# Editing a minibinder against a thioredoxin domain-containing protein

The target is a thioredoxin domain-containing protein from Gemmatimonadota.

Target sequence: MENQYSGWRRWLSPWNLATIAILLWLAPRLLPHLGAVVGVESGGRRSPSYEVATLTGEALSPAELRGKVVLVNFWATWCGPCRMEMPALQAMYERHRGEGLVLLGLSVDRGGEQVVRDYVRERGVTYPVAIVGPTVEAAFGGVRGYPTSFLLDRGGVVRHEVIGPLAPATLELAVRRLLDEPAPNAR

Starting binder sequence: DLLRKIADIIFVFEVRPYMLNIIIEKIERLKRKLGKDPKEVEKLIEEIKKDLKRFKIFEKEMLEFLQ

Co-folded model of the target and the binder:
């Protein structure tokens, strides 16, 4: 009896328990990103109504972006996780811009346009960037933290919302899936 | 602390390999074009230099965040 319970306790050893705890700890933290991979939607299928002026002076809204898959990224120059993911966002944009991906970087910096302009130039960012305020955040249903990203299909409908740092390879699968969808009213 | 650990997992398992694979893919393209298309070779070399600078920025930001 005692040896039998000892054997079961050895299967519940500190190492096995640590392994199980690590797996249980990792799974729920990765599940939202996996949902994006398999096409499980988030963000409530909203069609945000917004208008932004980019740092180059271009006005962008759902009308100008119709037919494009849009990855909207709310960020700031003072946000550490935003800065860490920015190189991967630029790389993803470069890979897919020819297929109809637009990355729209919506900065909430208060330090003025030149601070943001200098920052994106230093990092080699080439996707459109705009400085926005609470009105644009509200159009997306409110932004509770940074970074927060919204993936919009070719019709401007939010298909995925990711709060916190992106998993770019995982999110890229969702991007490719949406790029394979036809544009609205196409055929 | 919890946010930091979540960021570690995402950046170690997703961001770092993602950026490295892009560089590796360009190096493989460079190997195929070497001696055949000098303009494409020069273009790829400049792109790889840009990607490496971007990767260095990522690693610096990651180290600063994780401290």
């Amino acid at each position: 009896m005692e040896n039998q319970y000892s054997g079961w306790r050895r299967w519940l050893s500190p190492w096995n328990l640590a392994t199980i705890a690590i797996l249980l700890w990792l799974a729920p933290r990765l599940l939202p990103h996996l949902g994006a991979v398999v096409g499980v939607e988030s963000g409530g299928r909203r069609s945000p109504s917004y208008e932004v002026a980019t740092l180059t002076g271009e006005a962008l809204s759902p009308a100008e972006l119709r037919g494009k898959v849009v990855l909207v990224n709310f960020w700031a120059t003072w946000c550490g996780p935003c800065r860490m993911e920015m190189p991967a966002l630029q790389a993803m944009y470069e890979r897919h811009r020819g297929e109809g991906l637009v990355l729209l970087g919506l900065s909430v910096d208060r330090g003025g346009e030149q601070v943001v302009r200098d920052y994106v130039r230093e990092r080699g960012v080439t996707y459109p960037v705009a400085i926005v305020g609470p009105t644009v955040e509200a159009a997306f249903g409110g932004v509770r933290g940074y970074p927060t990203s919204f993936l919009l299909d070719r019709g401007g409908v939010v298909r995925h919302e990711v709060i916190g740092p992106l998993a770019p390879a995982t999110l890229e699968l969702a991007v490719r899936r949406l790029l394979d969808e036809p544009a609205p009213n196409a055929r | 602390d919890l946010l930091r650990k979540i960021a570690d997992i995402i950046f170690v398992f997703e961001v770092r390999p993602y950026m490295l694979n892009i560089i590796i893919e360009k190096i493989e393209r460079l190997k195929r074009k070497l001696g055949k298309d000098p303009k494409e070779v020069e273009k790829l070399i400049e792109e790889i230099k840009k990607d490496l600078k971007r990767f260095k920025i990522f690693e610096k930001e990651m180290l600063e965040f994780l401290q």

All structures and binding effects here come from computation rather than measurement.

## Mutant 1: I10V

Q: What does I10V, in the binder's first helix, do to the starting design?

A: It is predicted to be tolerated. Neither isoleucine nor valine keeps a lasting hold on the target here, so removing a methyl group probably costs little. The starting sequence remains the working design.

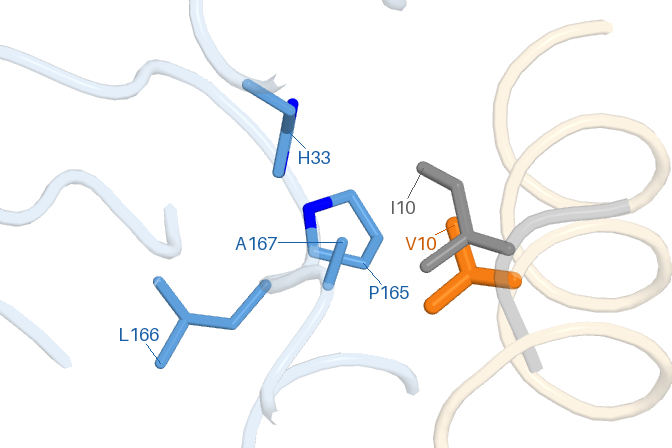
I10V near target H33, P165, L166 and A167, with the old side chain gray, the new one orange and target residues blue. Each close-up shows one of several predicted models, with close polar atoms joined by dashes; the text goes by what most predictions agree on, which may be fewer bonds.

## Mutant 2: K50N and E61I

Q: How do K50N and E61I, both in the second helix, affect binding?

A: They are expected to hurt, and are dropped. Binder K50 only grazes target E94, but binder E61 lies against target R83 and M84 and forms salt bridges with R83 and R123. The mutant cannot be placed reliably on the target. Isoleucine cannot pair with arginine, which makes E61I the likelier cause, though the edits are not separated.

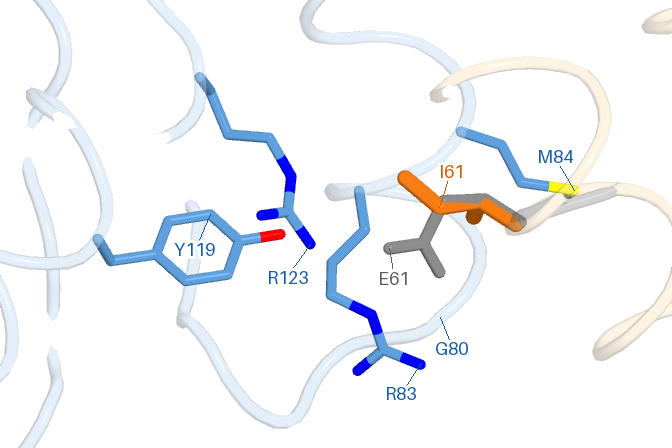
E61I beside target R83, M84, Y119 and R123.

## Mutant 3: L2W

Q: What follows from L2W, near the binder's N-terminus?

A: No real change in binding is predicted. Like the leucine, the tryptophan makes no persistent contact with the target, so its larger ring appears to have nothing to grip. The working design keeps L2.

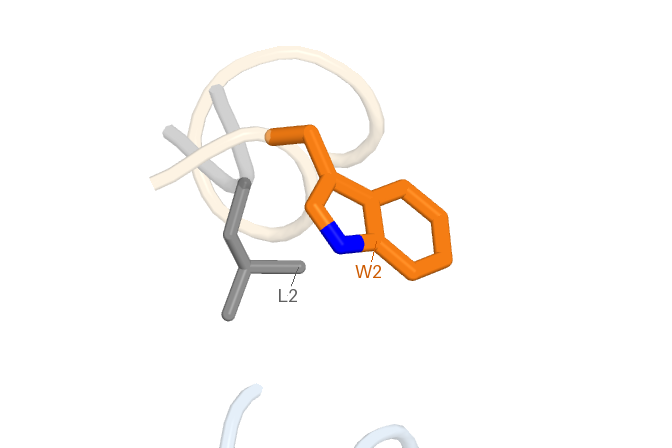
L2W, with no target residue near enough to draw.

## Mutant 4: K5F and M19Y

Q: How does the first helix fare with K5F and M19Y?

A: The pair is predicted to be damaging and is not kept. Binder K5 does not engage the target, while M19 rests on target P87. A rigid tyrosine may fit there less easily than a flexible methionine, but the mutant's placement is too uncertain to show this, and K5F may contribute.

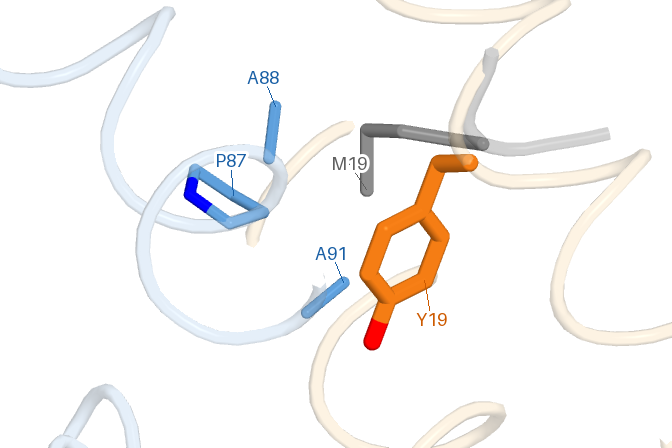
M19Y with target P87, A88 and A91.

## Mutant 5: V15I

Q: What is the effect of V15I, midway along the first helix?

A: It is predicted to be advantageous. The binder's valine touches target P168, and isoleucine keeps that contact while also reaching target E85. The extra methyl group probably fills spare room while preserving valine's branching near the backbone. This mutant becomes the working design.

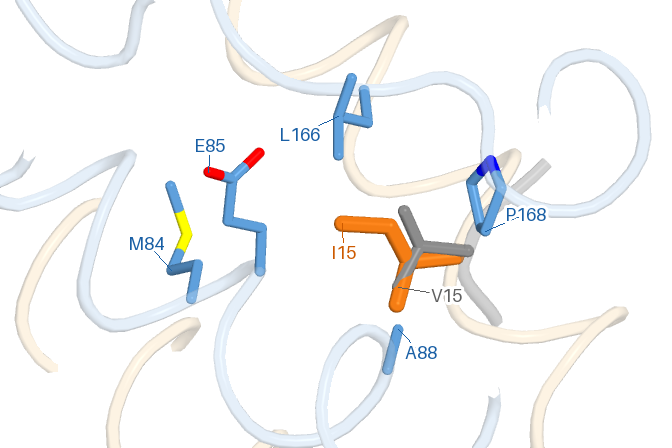
V15I among target M84, E85, A88, L166 and P168.

## Mutant 6: V41A

Q: Does V41A, in the second helix, alter binding?

A: The edit is predicted to be tolerated, with no clear gain. Binder position 41 stays clear of the target with either side chain, which probably explains the indifference. V41 stays.

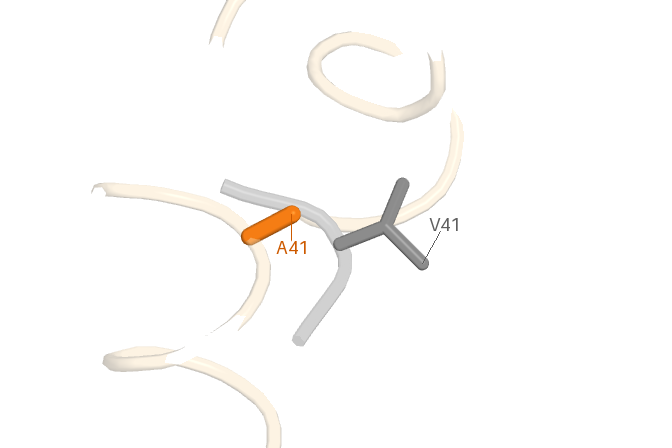
V41A, with no target residue within drawing range.

## Mutant 7: E14Y and I15L

Q: What comes of changing neighbours with E14Y and I15L?

A: Together they are expected to hurt. Binder E14 just brushes target A167 and P168, whereas tyrosine settles against L166. Leucine at binder position 15 retains target E85 and P168 and adds M84. Binder L3 also gains target I22, and binder F11 gains target L166. These added contacts do not explain the loss, and neither edit is adopted.

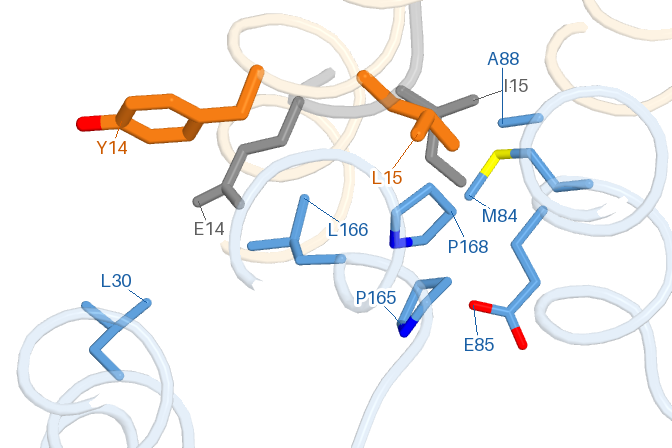
E14Y and I15L near target M84, E85, L166 and P168.

## Mutant 8: R54Q and E61I

Q: What happens when R54Q and E61I remove charges from the second helix?

A: The result is predicted to be severely damaging. Binder R54 lies along target P87 and Q90 and forms a salt bridge with E94. Binder E61 pairs with target R83 and R123 and hydrogen-bonds to Y119. Neither replacement can form a salt bridge, a plausible reason why no dependable binding arrangement emerges. Both edits are discarded.

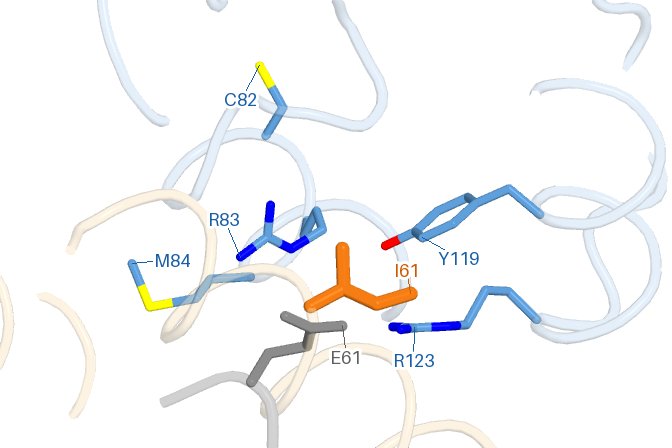
E61I with target C82, R83, M84, Y119 and R123.

## Mutant 9: E61R

Q: How does the charge reversal E61R fare on its own?

A: It is expected to hurt badly. The binder's glutamate complements target R83 and R123, whereas arginine would bring positive charge up to positive charge. The mutant has no well-defined position on the target. This lone edit shows that position 61 matters, probably through its charge, and E61 is retained.

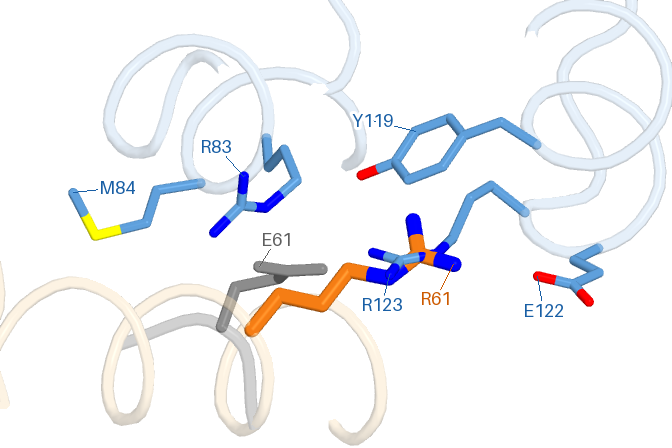
E61R near target R83, Y119, E122 and R123.

## Mutant 10: F11W and R54M

Q: What do F11W and R54M, one in each helix, do together?

A: They are predicted to be highly damaging, and the working design stands. Binder F11 nestles against target R29, L30, H33 and P165, where tryptophan may be too bulky. Methionine keeps much of binder R54's length but cannot pair with target E94. With the complex left uncertain, either edit could be responsible.

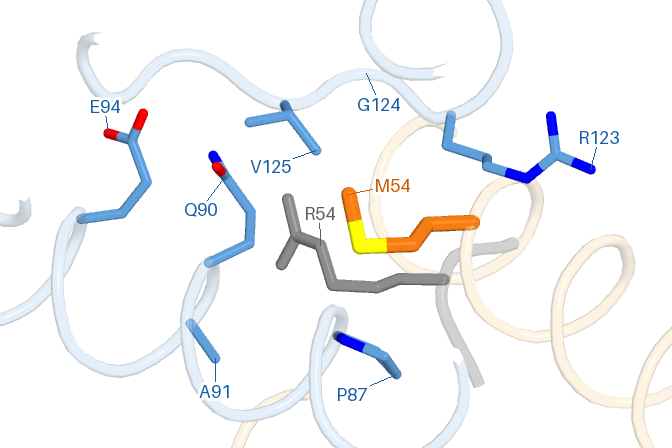
R54M beside target P87, Q90, A91 and E94.

## Mutant 11: F58S

Q: What does the single edit F58S do in the second helix?

A: It is expected to hurt greatly. Binder F58 covers target M84 and P87, both nonpolar. Small, polar serine would leave that patch largely uncovered, which may be why the mutant finds no convincing fit. Phenylalanine stays.

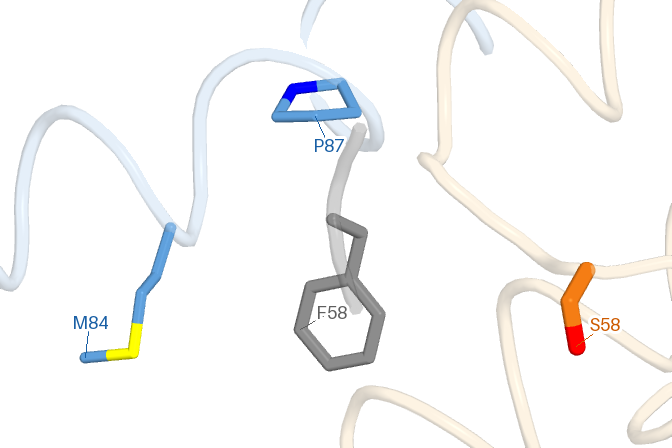
F58S with target M84 and P87.

## Mutant 12: L3F and Y18E

Q: How does binding respond to L3F with Y18E?

A: The pair is predicted to be very damaging and is set aside. Binder L3 leans on target W25. Binder Y18 spans target A88, M92, P168, A169 and E172, and hydrogen-bonds to E172. Glutamate would put negative charge in a mostly nonpolar pocket beside another acid. That is a likely cause, but the mutant's placement is unresolved and L3F is not tested alone.

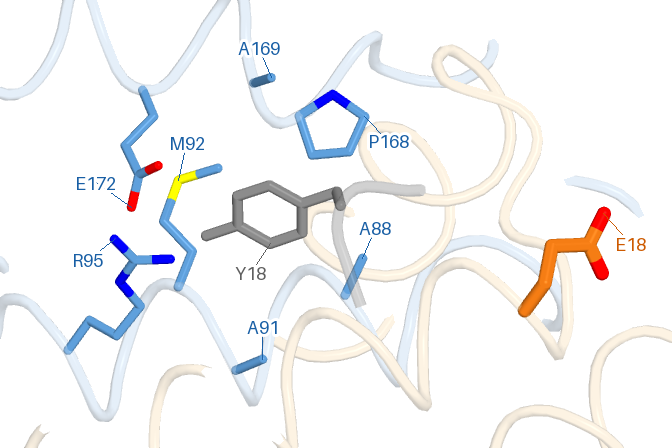
Y18E among target A88, M92, P168, A169 and E172.

## Mutant 13: F11Y and Y18D

Q: What about F11Y combined with Y18D?

A: These edits are expected to hurt severely, and neither is kept. F11Y adds a hydroxyl to the binder ring beside target L30 and P165. Y18D replaces the pocket-filling ring with a short acid that could repel target E172. No trustworthy complex results. Both mutants with an acid at position 18 suggest that the pocket suits tyrosine, though each has a second edit.

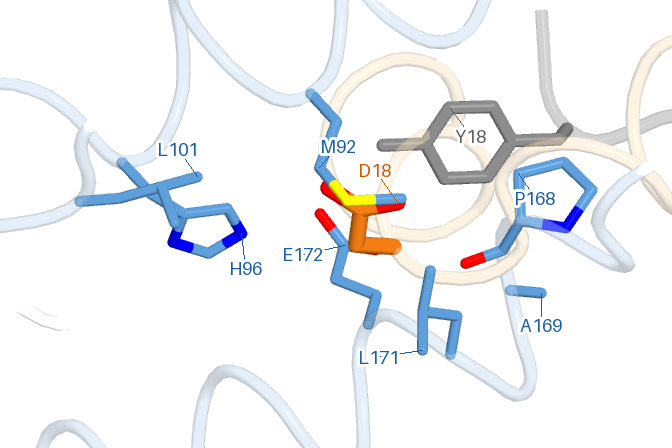
Y18D near target M92, P168, A169 and E172.

## Mutant 14: P17R and E59Q

Q: What is the effect of P17R in the first helix with E59Q in the second?

A: The combination is predicted to be strongly advantageous and becomes the working design. Neither position holds the target before or after. Elsewhere, binder F11 gains target P81, M84 and E85, while binder R54 loses target Q90 and binder E61 loses R83, salt bridge included.

Proline lacks the backbone NH that a helix uses for hydrogen bonding, so replacing it may let the first helix sit better. The edits also make the binder's net charge more positive. Both explanations are inferences, and neither edit can be credited alone.

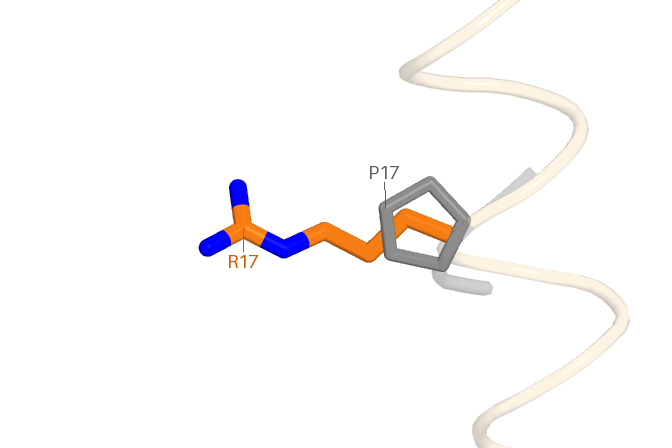
P17R, with no target residue close enough to appear.

## Mutant 15: R4I and I15Y

Q: How does the working design take R4I and I15Y?

A: They are predicted to be heavily damaging and are dropped. Binder position 4 stays off the target. I15 touches target E85, A88 and P168, and tyrosine adds M84 and L166, with hydrogen bonds to E85 and the L166 backbone. Binder R54 regains target Q90 and binder E61 regains R83, but binder F11 loses target P81, M84 and E85. The tyrosine may crowd F11 out, although R4I could also matter.

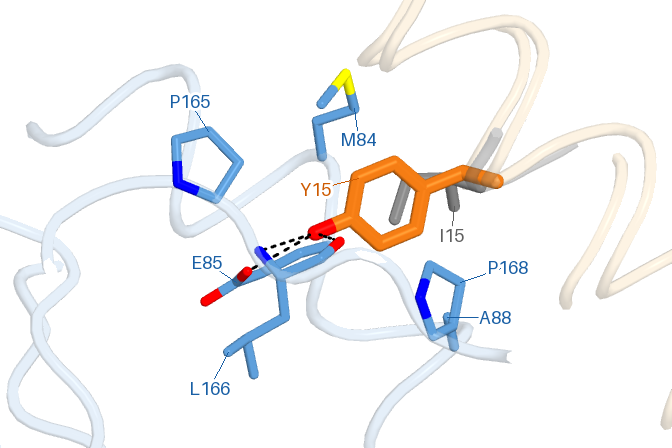
I15Y among target M84, E85, A88, L166 and P168.

## Mutant 16: F58V and E61D

Q: What happens when F58V and E61D shrink side chains in the second helix?

A: They are expected to hurt a great deal, so both are left out. Binder V58 still touches target P87, D61 still pairs with target R123, and binder M62 gains target M84. The contacts alone do not account for the loss. Valine may cover too little surface, or aspartate may need a less favorable geometry to reach its partner.

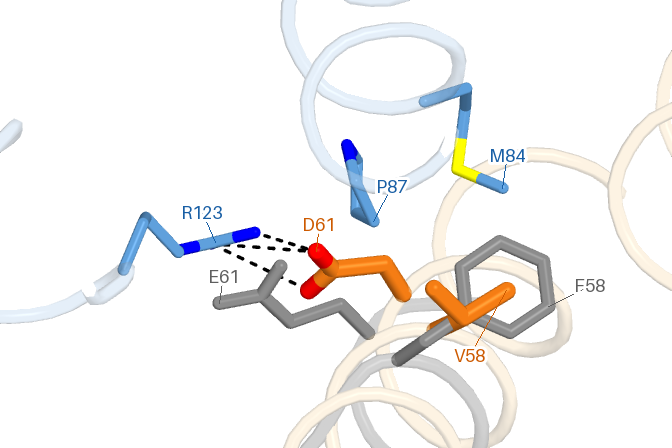
F58V and E61D with target M84, P87 and R123.

## Mutant 17: E14F and E25Q

Q: What results from replacing first-helix glutamates through E14F and E25Q?

A: This mutant is predicted to be seriously damaging and is not adopted. Binder F14 only skims target L166 and A169, where E14 skims A167 and P168. At binder position 25, the salt bridge to target R95 becomes a hydrogen bond, probably a weaker link. Binder I15 gains target M84 and P165, while binder F11 trades target P81, M84 and E85 for L166. The lost charge pair and the shifted ring are both possible causes.

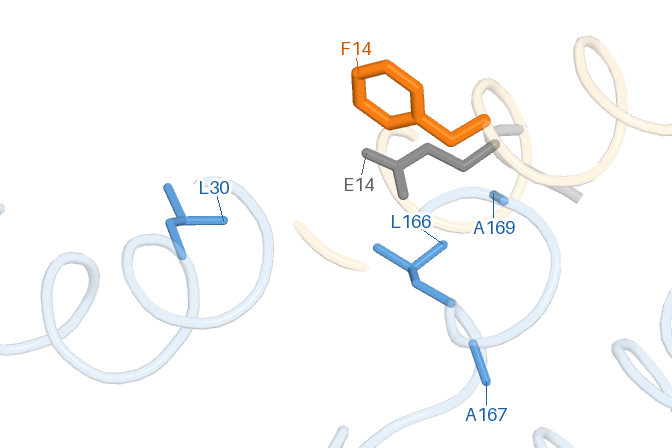
E14F beside target L30, L166, A167 and A169.

## Mutant 18: L3I and E14L

Q: How do L3I and E14L play out in the first helix?

A: They are expected to hurt substantially, and the working design is unchanged. Binder I3 keeps target W25 and adds target I22. Binder L14 meets target L166, binder I15 gains P165, and binder M19 gains A88. Binder F11 again gives up target P81, M84 and E85 for L166. Every mutant with a large hydrophobic residue at position 14 moves F11 toward L166, suggesting a less favorable seating, though none isolates that edit.

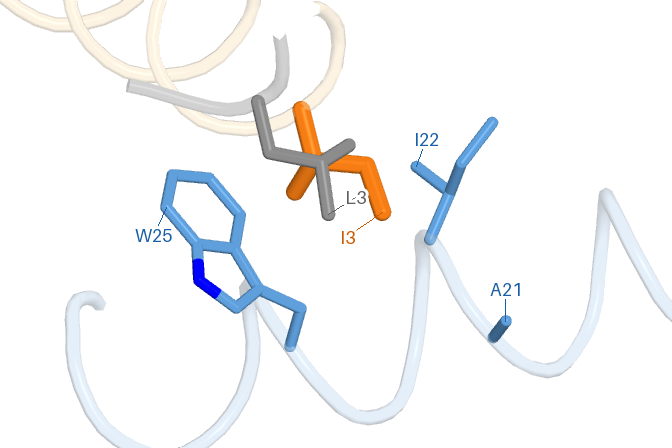
L3I near target A21, I22 and W25.

## The final design: V15I, P17R and E59Q

Mutant 14 is the best overall, with a confidently modelled interface and much better predicted binding than the starting design.

Final binder sequence: DLLRKIADIIFVFEIRRYMLNIIIEKIERLKRKLGKDPKEVEKLIEEIKKDLKRFKIFQKEMLEFLQ

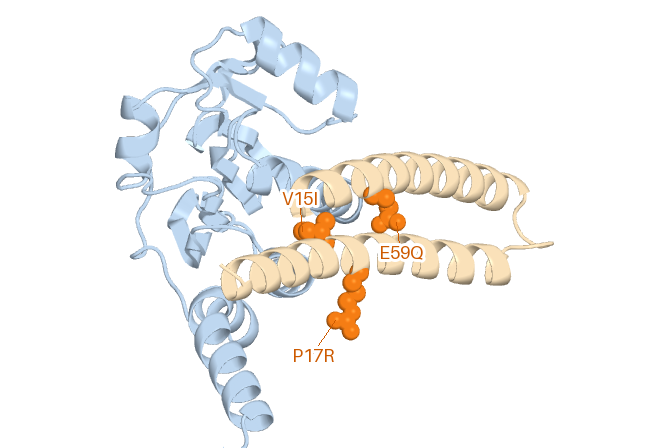
The final complex, with the target pale blue, the binder pale orange and side chains that differ from the start as orange spheres.

## What does this target want from a binder?

The predictions favor a closely fitted nonpolar core. From the first helix, F11 meets target P81, M84, E85 and P165, I15 meets target E85, A88 and P168, and Y18 fills the pocket around target M92 and hydrogen-bonds to E172. Binder M19 and F58 cover target P87, and binder F65 covers target G80, P81 and M84. Single edits support isoleucine over valine at position 15 and phenylalanine over serine at 58.

Around this core, the predictions favor complementary charges: binder E61 with target R123, R54 with target E94, and E25 with target R95. Only position 61 is tested alone. They also favor R17 with Q59, away from the interface, possibly because the first helix is better without its proline.

The predictions argue against removing or reversing the charge at binder position 61 and against shrinking 58. Less certainly, they disfavor acids at 18, larger rings at 11, tyrosine at 15 or 19, and large hydrophobic residues at 14. Extra contacts alone do not ensure better predicted binding.